# Shaping an antibody Fv against the baseplate protein gpW

The target was the putative phage baseplate protein gpW.

Target sequence: MTRLSDSLHWQPALGSFGIVETIADIDQAIRVILRTPKGSDPHRPDFGSNIHLYLDYPIDQAVPHLVRETVEAIRLWEPRCELVKVTPSIEEAQITLRVQWKLADGVKRETEVRL

Starting Fv, with each chain numbered sequentially: VH: EVQLVESGGGLVQPGGSLRLSCAASGFTFSDYKMNWVRQAPGKGLEWVGEIQSKPDGYTTHYAESVKGRFTISRDDSKNSLYLQMNSLKTEDTAVYYCARFSNVIRGKEIHYGGLDPWGQGTTVTVSS VL: DIVMTQTPLSLSVTPGQPASISCKSSQSVLFYDVNNLLNWVLQKPGQSPQRLIYEADYRYSGVPDRFSGSGSGTDFTLKISRVEAEDVGVYYCMQTDDLPTFGQGTKLEIK

A model of the two together, with the target as the first chain:
């Protein structure tokens, strides 16, 4: 969990070298959080997301549940980033979540998670 | 082609009851949340209520102006949406539209949509 | 209930000139702070309402590119770059973040 003091050390004008490592860490964390069913890790029973509960819904009814579960899980487990947009996509029954996020620098970044 | 056709409108006295129907075709009706929207003569659009699809338990929600008097139901085996209107008031005079809530597929992406399509409406007149 | 307020309520526009309609919500319509649940709907004279814009700034299929939406959160705008005679009707904004609500409507006329 990122503490407030860690985010204050990250500023675009003063710490741009460290921002690359932070971006990579956040990208990986988002992938892990969204792909880990809550309760599936016995060492961390609350870790992950409930996205898996909605994968069998008709797609028109699944979208709000997928967006809600994505935002709630990332806010809980990766609070260093601010979410900007969550866009589900589907191709031949494969669901992908496109997660757009930013840091204090305001630059939009994107993580794509295949479910 | 996706179609919604309302029926059951007519003239009714205050305090009376009326049941509207909406026949759906051209899509898998059971997968979609359905809505009623009304428009009083010379006025704007007013959302009346909704009924969720089967995965969301057929939950209903209503505008405050009709809560307790109107009941929305659906029969997925008949592709039909219903509006039971009780204790009708003159202010309930309107054209009543059936509308499907549908998200929008843009390429492979799924975006939030709105009401699409709308039926042609059925007129309810409440007067003494 | 989220109150949707449109301005102006009536517009009279010379053909070929731009038009702009404002819609303001009483609270944010960003679903979980990430997706604007704001639609624009057009009702032409004597017709049922029809879809125009979804997610604040996306055009539905078949909607001419002279229509554009913009805004986020509580403040939204529909613009028509060059008004044509077929654009007459009443324009409504509608939010679906909570129980759906419509603006009062903006009547567009040609003068």
């Amino acid at each position: 969990m990122t503490r407030l003091s860690d985010s204050l050390h990250w500023q675009p004008a003063l710490g741009s070298f460290g921002i690359v490592e932070t971006i990579a860490d956040i990208d990986q964390a988002i992938r892990v959080i969204l792909r880990t069913p809550k309760g599936s890790d016995p060492h961390r029973p609350d870790f992950g997301s409930n996205i898996h509960l909605y994968l069998d819904y008709p797609i028109d009814q699944a979208v709000p549940h997928l967006v809600r579960e994505t935002v709630e899980a990332i806010r809980l487990w990766e609070p260093r980033c601010e979410l900007v947009k969550v866009t589900p996509s589907i191709e031949e029954a494969q669901i992908t979540l496109r997660v757009q996020w930013k840091l204090a620098d305001g630059v939009k970044r994107e993580t794509e998670v295949r479910l | 082609e996706v179609q919604l056709v309302e029926s059951g409108g007519g003239l009714v006295q205050p305090g009376g009851s009326l049941r509207l129907s909406c026949a759906a075709s051209g899509f898998t009706f059971s997968d979609y949340k359905m809505n009623w929207v009304r428009q009083a003569p010379g006025k704007g659009l007013e959302w009346v209520g909704e009924i969720q699809s089967k995965p969301d338990g057929y939950t209903t929600h209503y505008a405050e102006s009709v809560k307790g008097r109107f009941t929305i139901s659906r029969d997925d085996s008949k592709n039909s949406l219903y509006l039971q209107m009780n204790s009708l008031k003159t202010e309930d005079t309107a054209v009543y539209y059936c509308a499907r809530f549908s998200n929008v597929i843009r390429g492979k992406e799924i975006h939030y949509g709105g009401l699409d399509p709308w039926g042609q409406g059925t007129t309810v007149t409440v007067s003494s | 209930d989220i109150v949707m307020t449109q301005t102006p309520l009536s517009l009279s526009v010379t053909p070929g000139q731009p038009a702009s309609i404002s819609c303001k919500s009483s609270q944010s319509v960003l679903f979980y702070d990430v997706n604007n649940l704001l639609n624009w709907v057009l009702q032409k004279p004597g017709q049922s309402p029809q879809r125009l814009i979804y997610e604040a700034d996306y055009r539905y299929s078949g909607v001419p590119d002279r229509f554009s939406g913009s805004g986020s959160g509580t403040d939204f705008t529909l613009k028509i770059s060059r008004v044509e005679a077929e654009d007459v009707g009443v324009y409504y904004c509608m939010q679906t973040d909570d129980l759906p609500t419509f603006g009062q409507g903006t009547k567009l006329e040609i003068k």

All structures and outcomes here were computed from a structural model, so they are plausible predictions that no measurement has confirmed.

## The heavy-chain loops around target D60 and Q61

Step 1 combined heavy D31T, N103R and K108R, and the modelled interaction became much weaker. Heavy T31 lost the aspartate's contacts with target P58 and Q61. Heavy R108 kept the backbone hydrogen bond to target I90 but not the salt bridge to E91. Heavy R103 added contact with target D60, apparently too little to compensate. The starting design remained the incumbent, the best design so far.

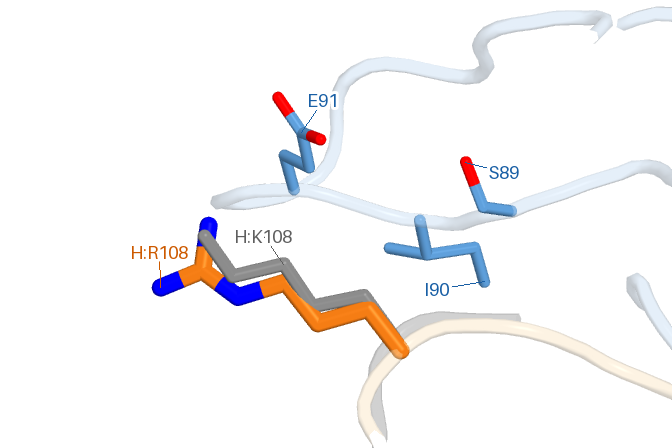
Heavy K108R, with the old side chain in gray, the new one in orange and target S89, I90 and E91 in blue. Here and below, any dashes link polar atoms that lie close in one sampled model; the discussion ignores those that don't recur across predictions.

In step 2, heavy D31Y and N103G strengthened the modelled interaction. The tyrosine lay against target P58, while the glycine formed a backbone-to-backbone hydrogen bond with target D60. Target Q61 lost its bond to heavy position 31 but gained contacts with heavy Y32 and F101. Glycine's flexibility may have helped CDR-H3 settle, although neither replacement was tested alone. Both were carried forward.

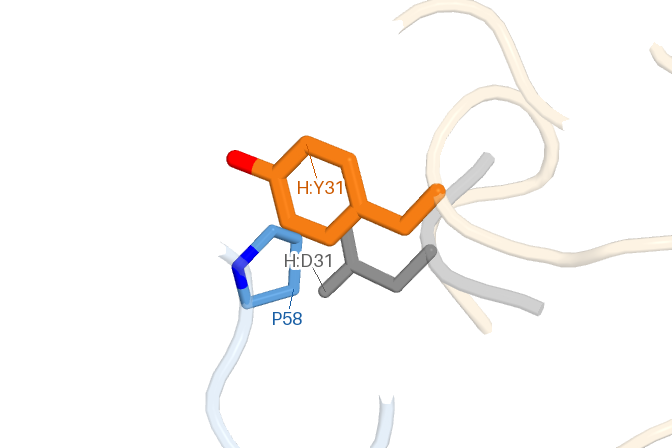
Heavy D31Y beside target P58.

Step 3 brought heavy Y32H, heavy I105M and light T96D, giving a stronger modelled interaction and a new incumbent. The histidine preserved the tyrosine's contacts with target D60 and Q61. Heavy I105 had only grazed target I59, whereas the longer, flexible methionine reached target I90, a plausible hydrophobic gain. Light position 96 had no lasting contact before or after, so its contribution was unclear.

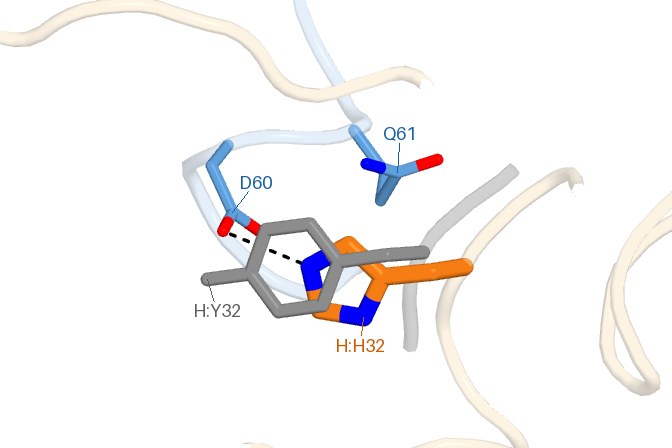
Heavy Y32H with target D60 and Q61.

With heavy F101K and G103L in step 4, the modelled interaction weakened sharply. The lysine gave up the phenylalanine's packing and backbone hydrogen bond with target Q61. The leucine touched target D60 and V63 but lost the glycine's backbone bond. Nearby heavy-chain contacts with Q61 also vanished, suggesting a disturbance across several loops. Neither replacement was kept.

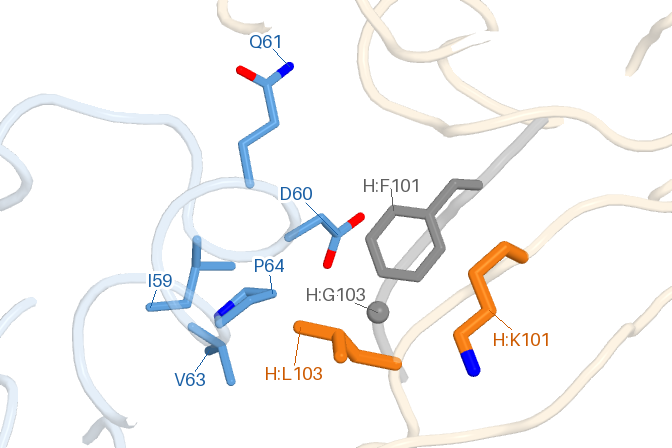
Heavy G103L and F101K near target D60, Q61 and V63.

## The hydrophobic patch and the neighbouring strand

Step 5 paired heavy S102L with light F31W and left the modelled interaction weaker. The tryptophan retained contact with target P64 and V67 and extended to R68. Leucine, however, could not reproduce the serine's hydrogen bond to target D60, and heavy H32 lost its own bond to that residue. Depriving an aspartate of polar partners may have outweighed the extra packing. The incumbent stayed.

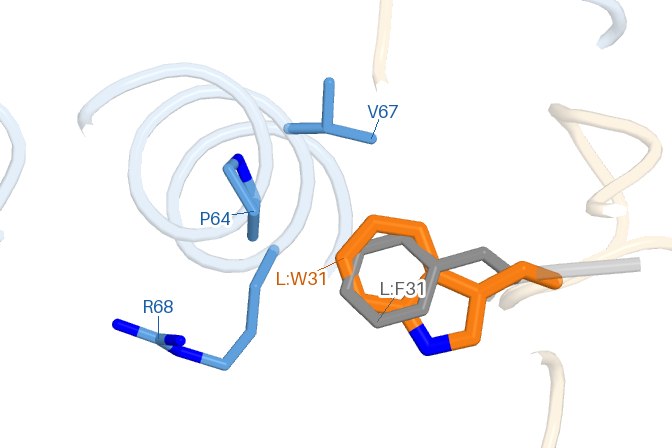
Light F31W with target P64, V67 and R68.

Heavy I110Y and light F31L, in step 6, made the modelled interaction far weaker and were discarded. Heavy I110 had nestled among target I59, V63, P88, S89 and I90, while light F31 had covered target P64 and V67. The variant could not be placed reliably, so its contacts were unknown. Tyrosine may have been too bulky for the isoleucine's site, or leucine a poor substitute for the aromatic ring.

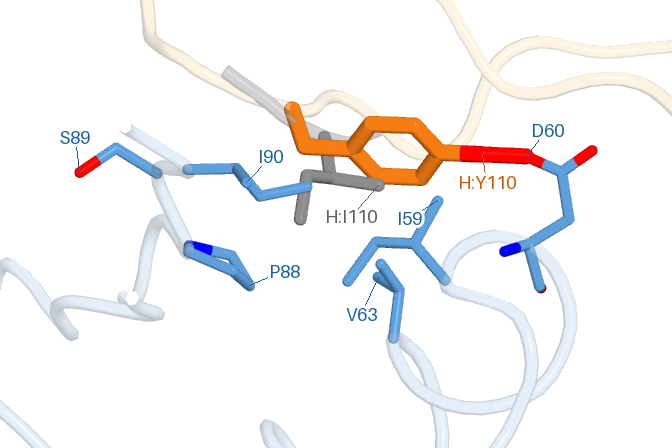
Heavy I110Y among target I59, V63, P88 and I90.

Step 7 introduced heavy F101R and Y112F, and the modelled interaction grew stronger. In the incumbent, heavy Y112 had rested only on target P64, whereas phenylalanine spanned V63, P64 and V67. Removing the hydroxyl plausibly suited this nonpolar face of the helix. Heavy R101 made no persistent contact, but heavy Y31 gained a backbone hydrogen bond to target Q61, and light E55 regained a salt bridge with target K85. The pair entered the incumbent together.

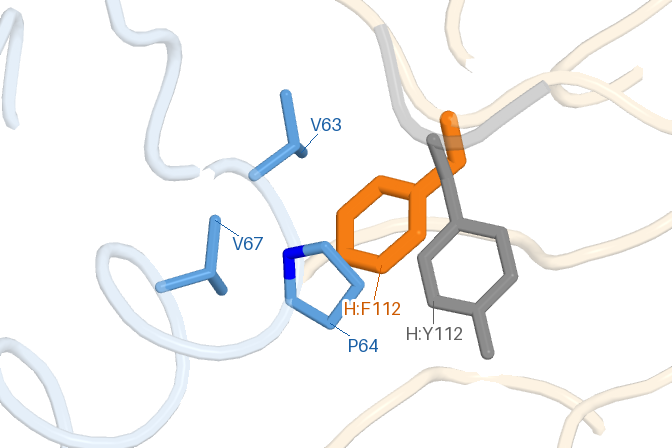
Heavy Y112F against target V63, P64 and V67.

In step 8, heavy E109R and H111W greatly weakened the modelled interaction. The glutamate had touched target T87 and formed a salt bridge with R98, while the histidine had only brushed target V63 and T87. No dependable arrangement emerged for the variant. Repulsion between the new arginine and target R98 was a reasonable suspect, though the tryptophan's bulk could also have mattered. Both were dropped.

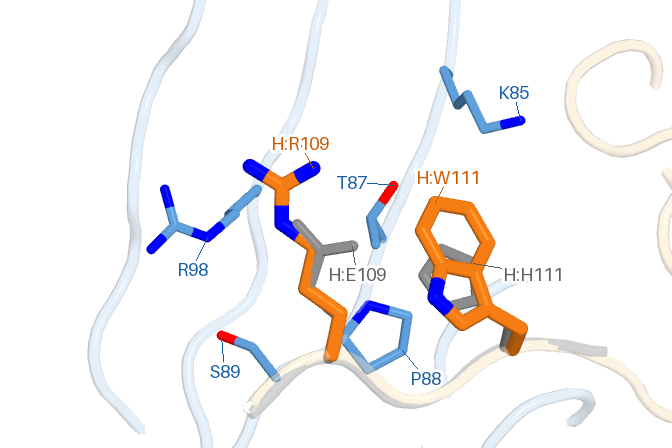
Heavy E109R and H111W near target K85, T87 and R98.

Step 9 tried heavy I110L and H111Y, leaving the modelled interaction essentially unchanged. Leucine kept the backbone bond to target P88 and still met I59 and I90, but no longer V63 or S89. The tyrosine settled against target T87. Small losses and gains may have cancelled, and the incumbent was retained.

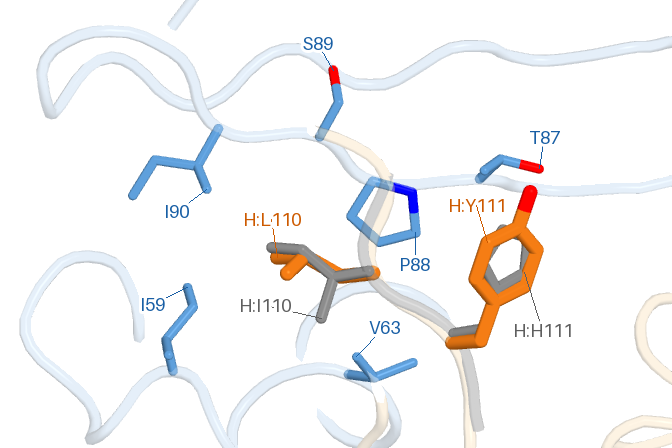
Heavy I110L and H111Y with target I59, T87, P88 and I90.

## CDR-L1 between helix and strand

Step 10 combined heavy Y31T with light N35Y, and the modelled interaction came out much weaker. The threonine kept the contacts with target P58 and Q61. Light Y35 still bonded to the backbone of target V86 and also reached V67, but light F31, V34 and E55 lost contacts with target R68, V71 and K85, respectively. The larger ring may have displaced its neighbours. The incumbent stood.

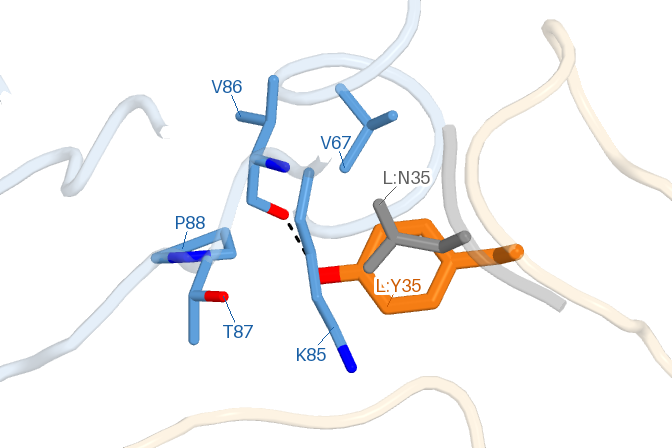
Light N35Y beside target V67, K85 and V86.

Light D33G and N35F, in step 11, also produced a far weaker modelled interaction. Glycine removed the salt bridge to target R75, and phenylalanine gained contact with target V67 while losing the hydrogen bond to the V86 backbone. Light F31 and V34 again parted from target R68 and V71, consistent with a ring at light position 35 shifting the loop. Neither was adopted.

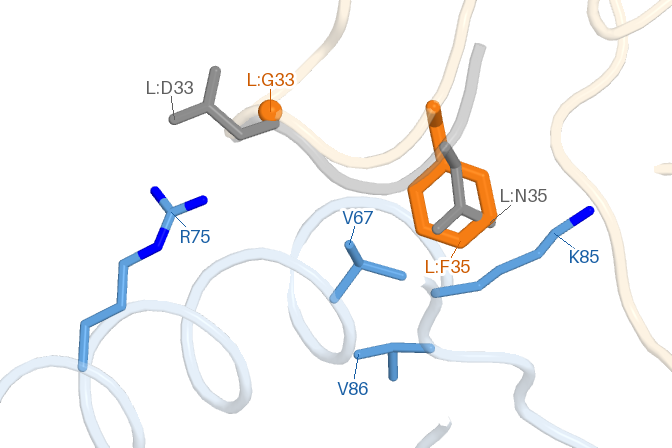
Light N35F and D33G with target V67, R75, K85 and V86.

After light F31W and V34F in step 12, the modelled interaction was much weaker, and the incumbent remained. The tryptophan met the same target residues as the phenylalanine had. Light F34 lost the valine's contact with target L83, while the adjacent light N35 let go of target K85 and V86. The salt bridge from light E55 to target K85 also broke. This loop seemed to accommodate extra bulk poorly.

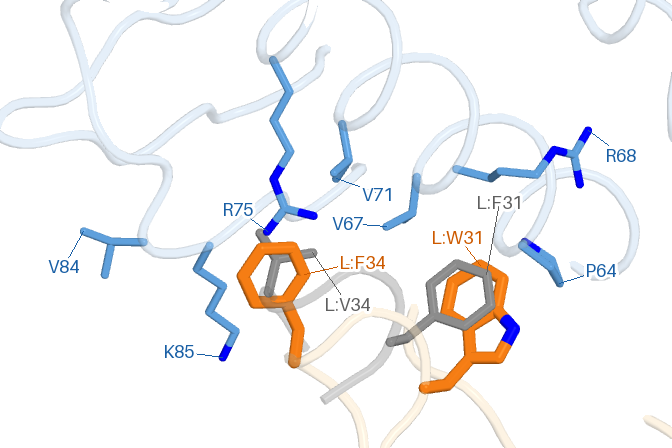
Light V34F and F31W near target P64, V67, V71, V84 and K85.

Step 13 made the replacements heavy S30T and light D33P, which weakened the modelled interaction severely. Heavy S30 had made no stable contact, whereas light D33 had paired with target R75. The variant's position on the target was too uncertain to interpret. Proline, which removes the charge and constrains the backbone, seemed the likelier cause. Both were set aside.

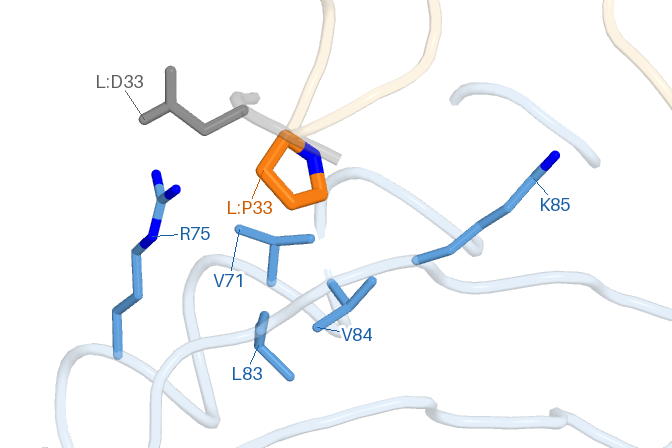
Light D33P near target V71, R75 and L83.

In step 14, heavy K108R and light N35Y gave a far weaker modelled interaction and were not kept. This time the arginine preserved all the lysine's contacts, including the salt bridge to target E91. Light Y35 reached target V67, but light F31 lost target R68, and light V34 lost target V71 and L83. The resemblance to steps 10 and 11 pointed toward the aromatic ring, without isolating it.

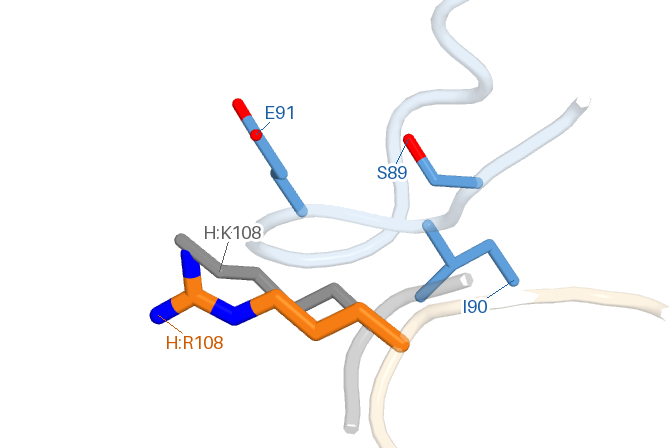
Heavy K108R alongside target S89, I90 and E91.

## The polar edges of the interface

Step 15 restored starting residues through heavy Y31D, R101F and G103N, and the modelled interaction held about level. The aspartate kept the backbone bond to target Q61 but lost P58, and the phenylalanine only skimmed target D60. The asparagine hydrogen-bonded to target D60 and touched V63. The incumbent stayed, but the tie suggested that its residues at these positions were dispensable as a set once the other accepted replacements were present.

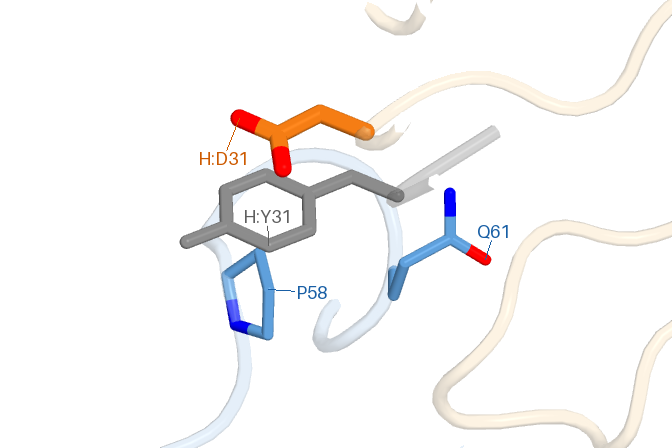
Heavy Y31D with target P58 and Q61.

Heavy D56R, heavy E109L and light D33E made up step 16, and the modelled interaction weakened drastically. The original acidic residues had engaged target H65, R98 and R75, respectively. One charge was now reversed, one removed and one moved outward on a longer side chain. With no trustworthy structure for the variant, their effects could not be separated. All were rejected.

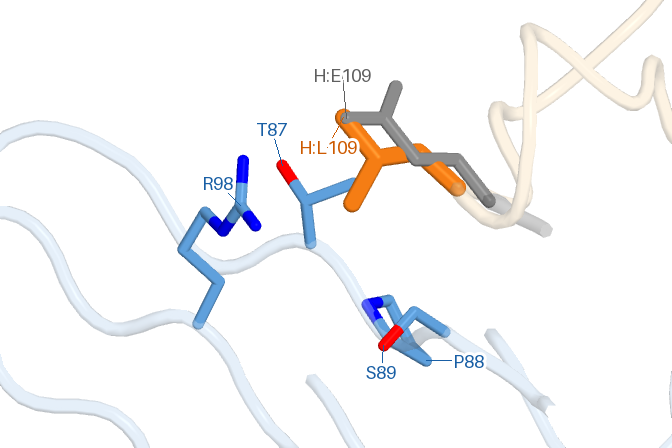
Heavy E109L near target T87 and R98.

Step 17 joined heavy S102R and H111Y with light Y32F, and the modelled interaction became far weaker. The arginine and tyrosine made fuller contact with target D60 and T87, respectively, than the old residues had. Light F32 kept the packing against target R68, V71 and E72 and the backbone bond to R75. These contacts did not explain the decline, and the incumbent was unchanged.

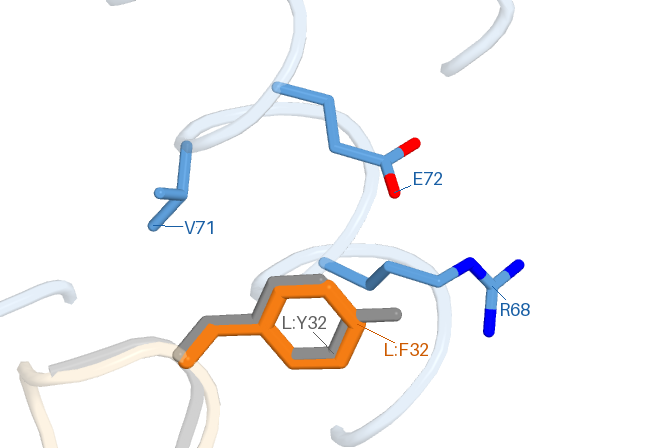
Light Y32F against target R68, V71 and E72.

## The whole interface

The best design was the incumbent from step 7, whose modelled interaction was far stronger than that of the starting Fv. It carried heavy D31Y, Y32H, F101R, N103G, I105M and Y112F, together with light T96D.

Final Fv: VH: EVQLVESGGGLVQPGGSLRLSCAASGFTFSYHKMNWVRQAPGKGLEWVGEIQSKPDGYTTHYAESVKGRFTISRDDSKNSLYLQMNSLKTEDTAVYYCARRSGVMRGKEIHFGGLDPWGQGTTVTVSS VL: DIVMTQTPLSLSVTPGQPASISCKSSQSVLFYDVNNLLNWVLQKPGQSPQRLIYEADYRYSGVPDRFSGSGSGTDFTLKISRVEAEDVGVYYCMQDDDLPTFGQGTKLEIK

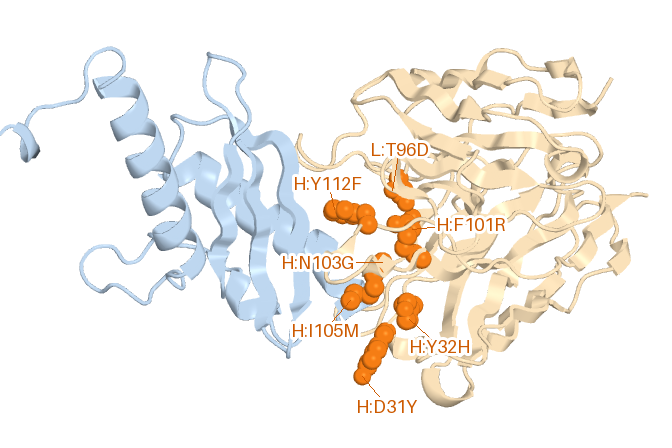
The final complex, with the target in pale blue, the binder in pale orange and side chains that differ from the start as orange spheres.

The predictions favored a nonpolar centre. Heavy F112 and light F31 covered the target helix around P64 and V67, while heavy I110 sat among target I59, V63 and I90 and bonded to the backbone of P88. An aliphatic side chain appeared to suit heavy position 110, where leucine was tolerated alongside heavy H111Y.

Around that centre, they favored complementary charges: heavy K108 opposite target E91, heavy E109 opposite target R98, light D33 opposite target R75 and, less consistently, light E55 opposite target K85. Hydrogen-bonding side chains served target D60 and H65 through heavy H32 and D56. Heavy positions 31, 101 and 103 accepted more than one combination, whereas CDR-L1 fared best unchanged, with aromatics at light 31 and 32, a compact valine at 34 and a small polar asparagine at 35.

Because replacements always came in groups, the warnings are inferences. The predictions favored designs that avoided rings at light 34, light 35 and heavy 110, tryptophan at light 31, large side chains at heavy 102, and loss of the acidic residues facing target R75 and R98.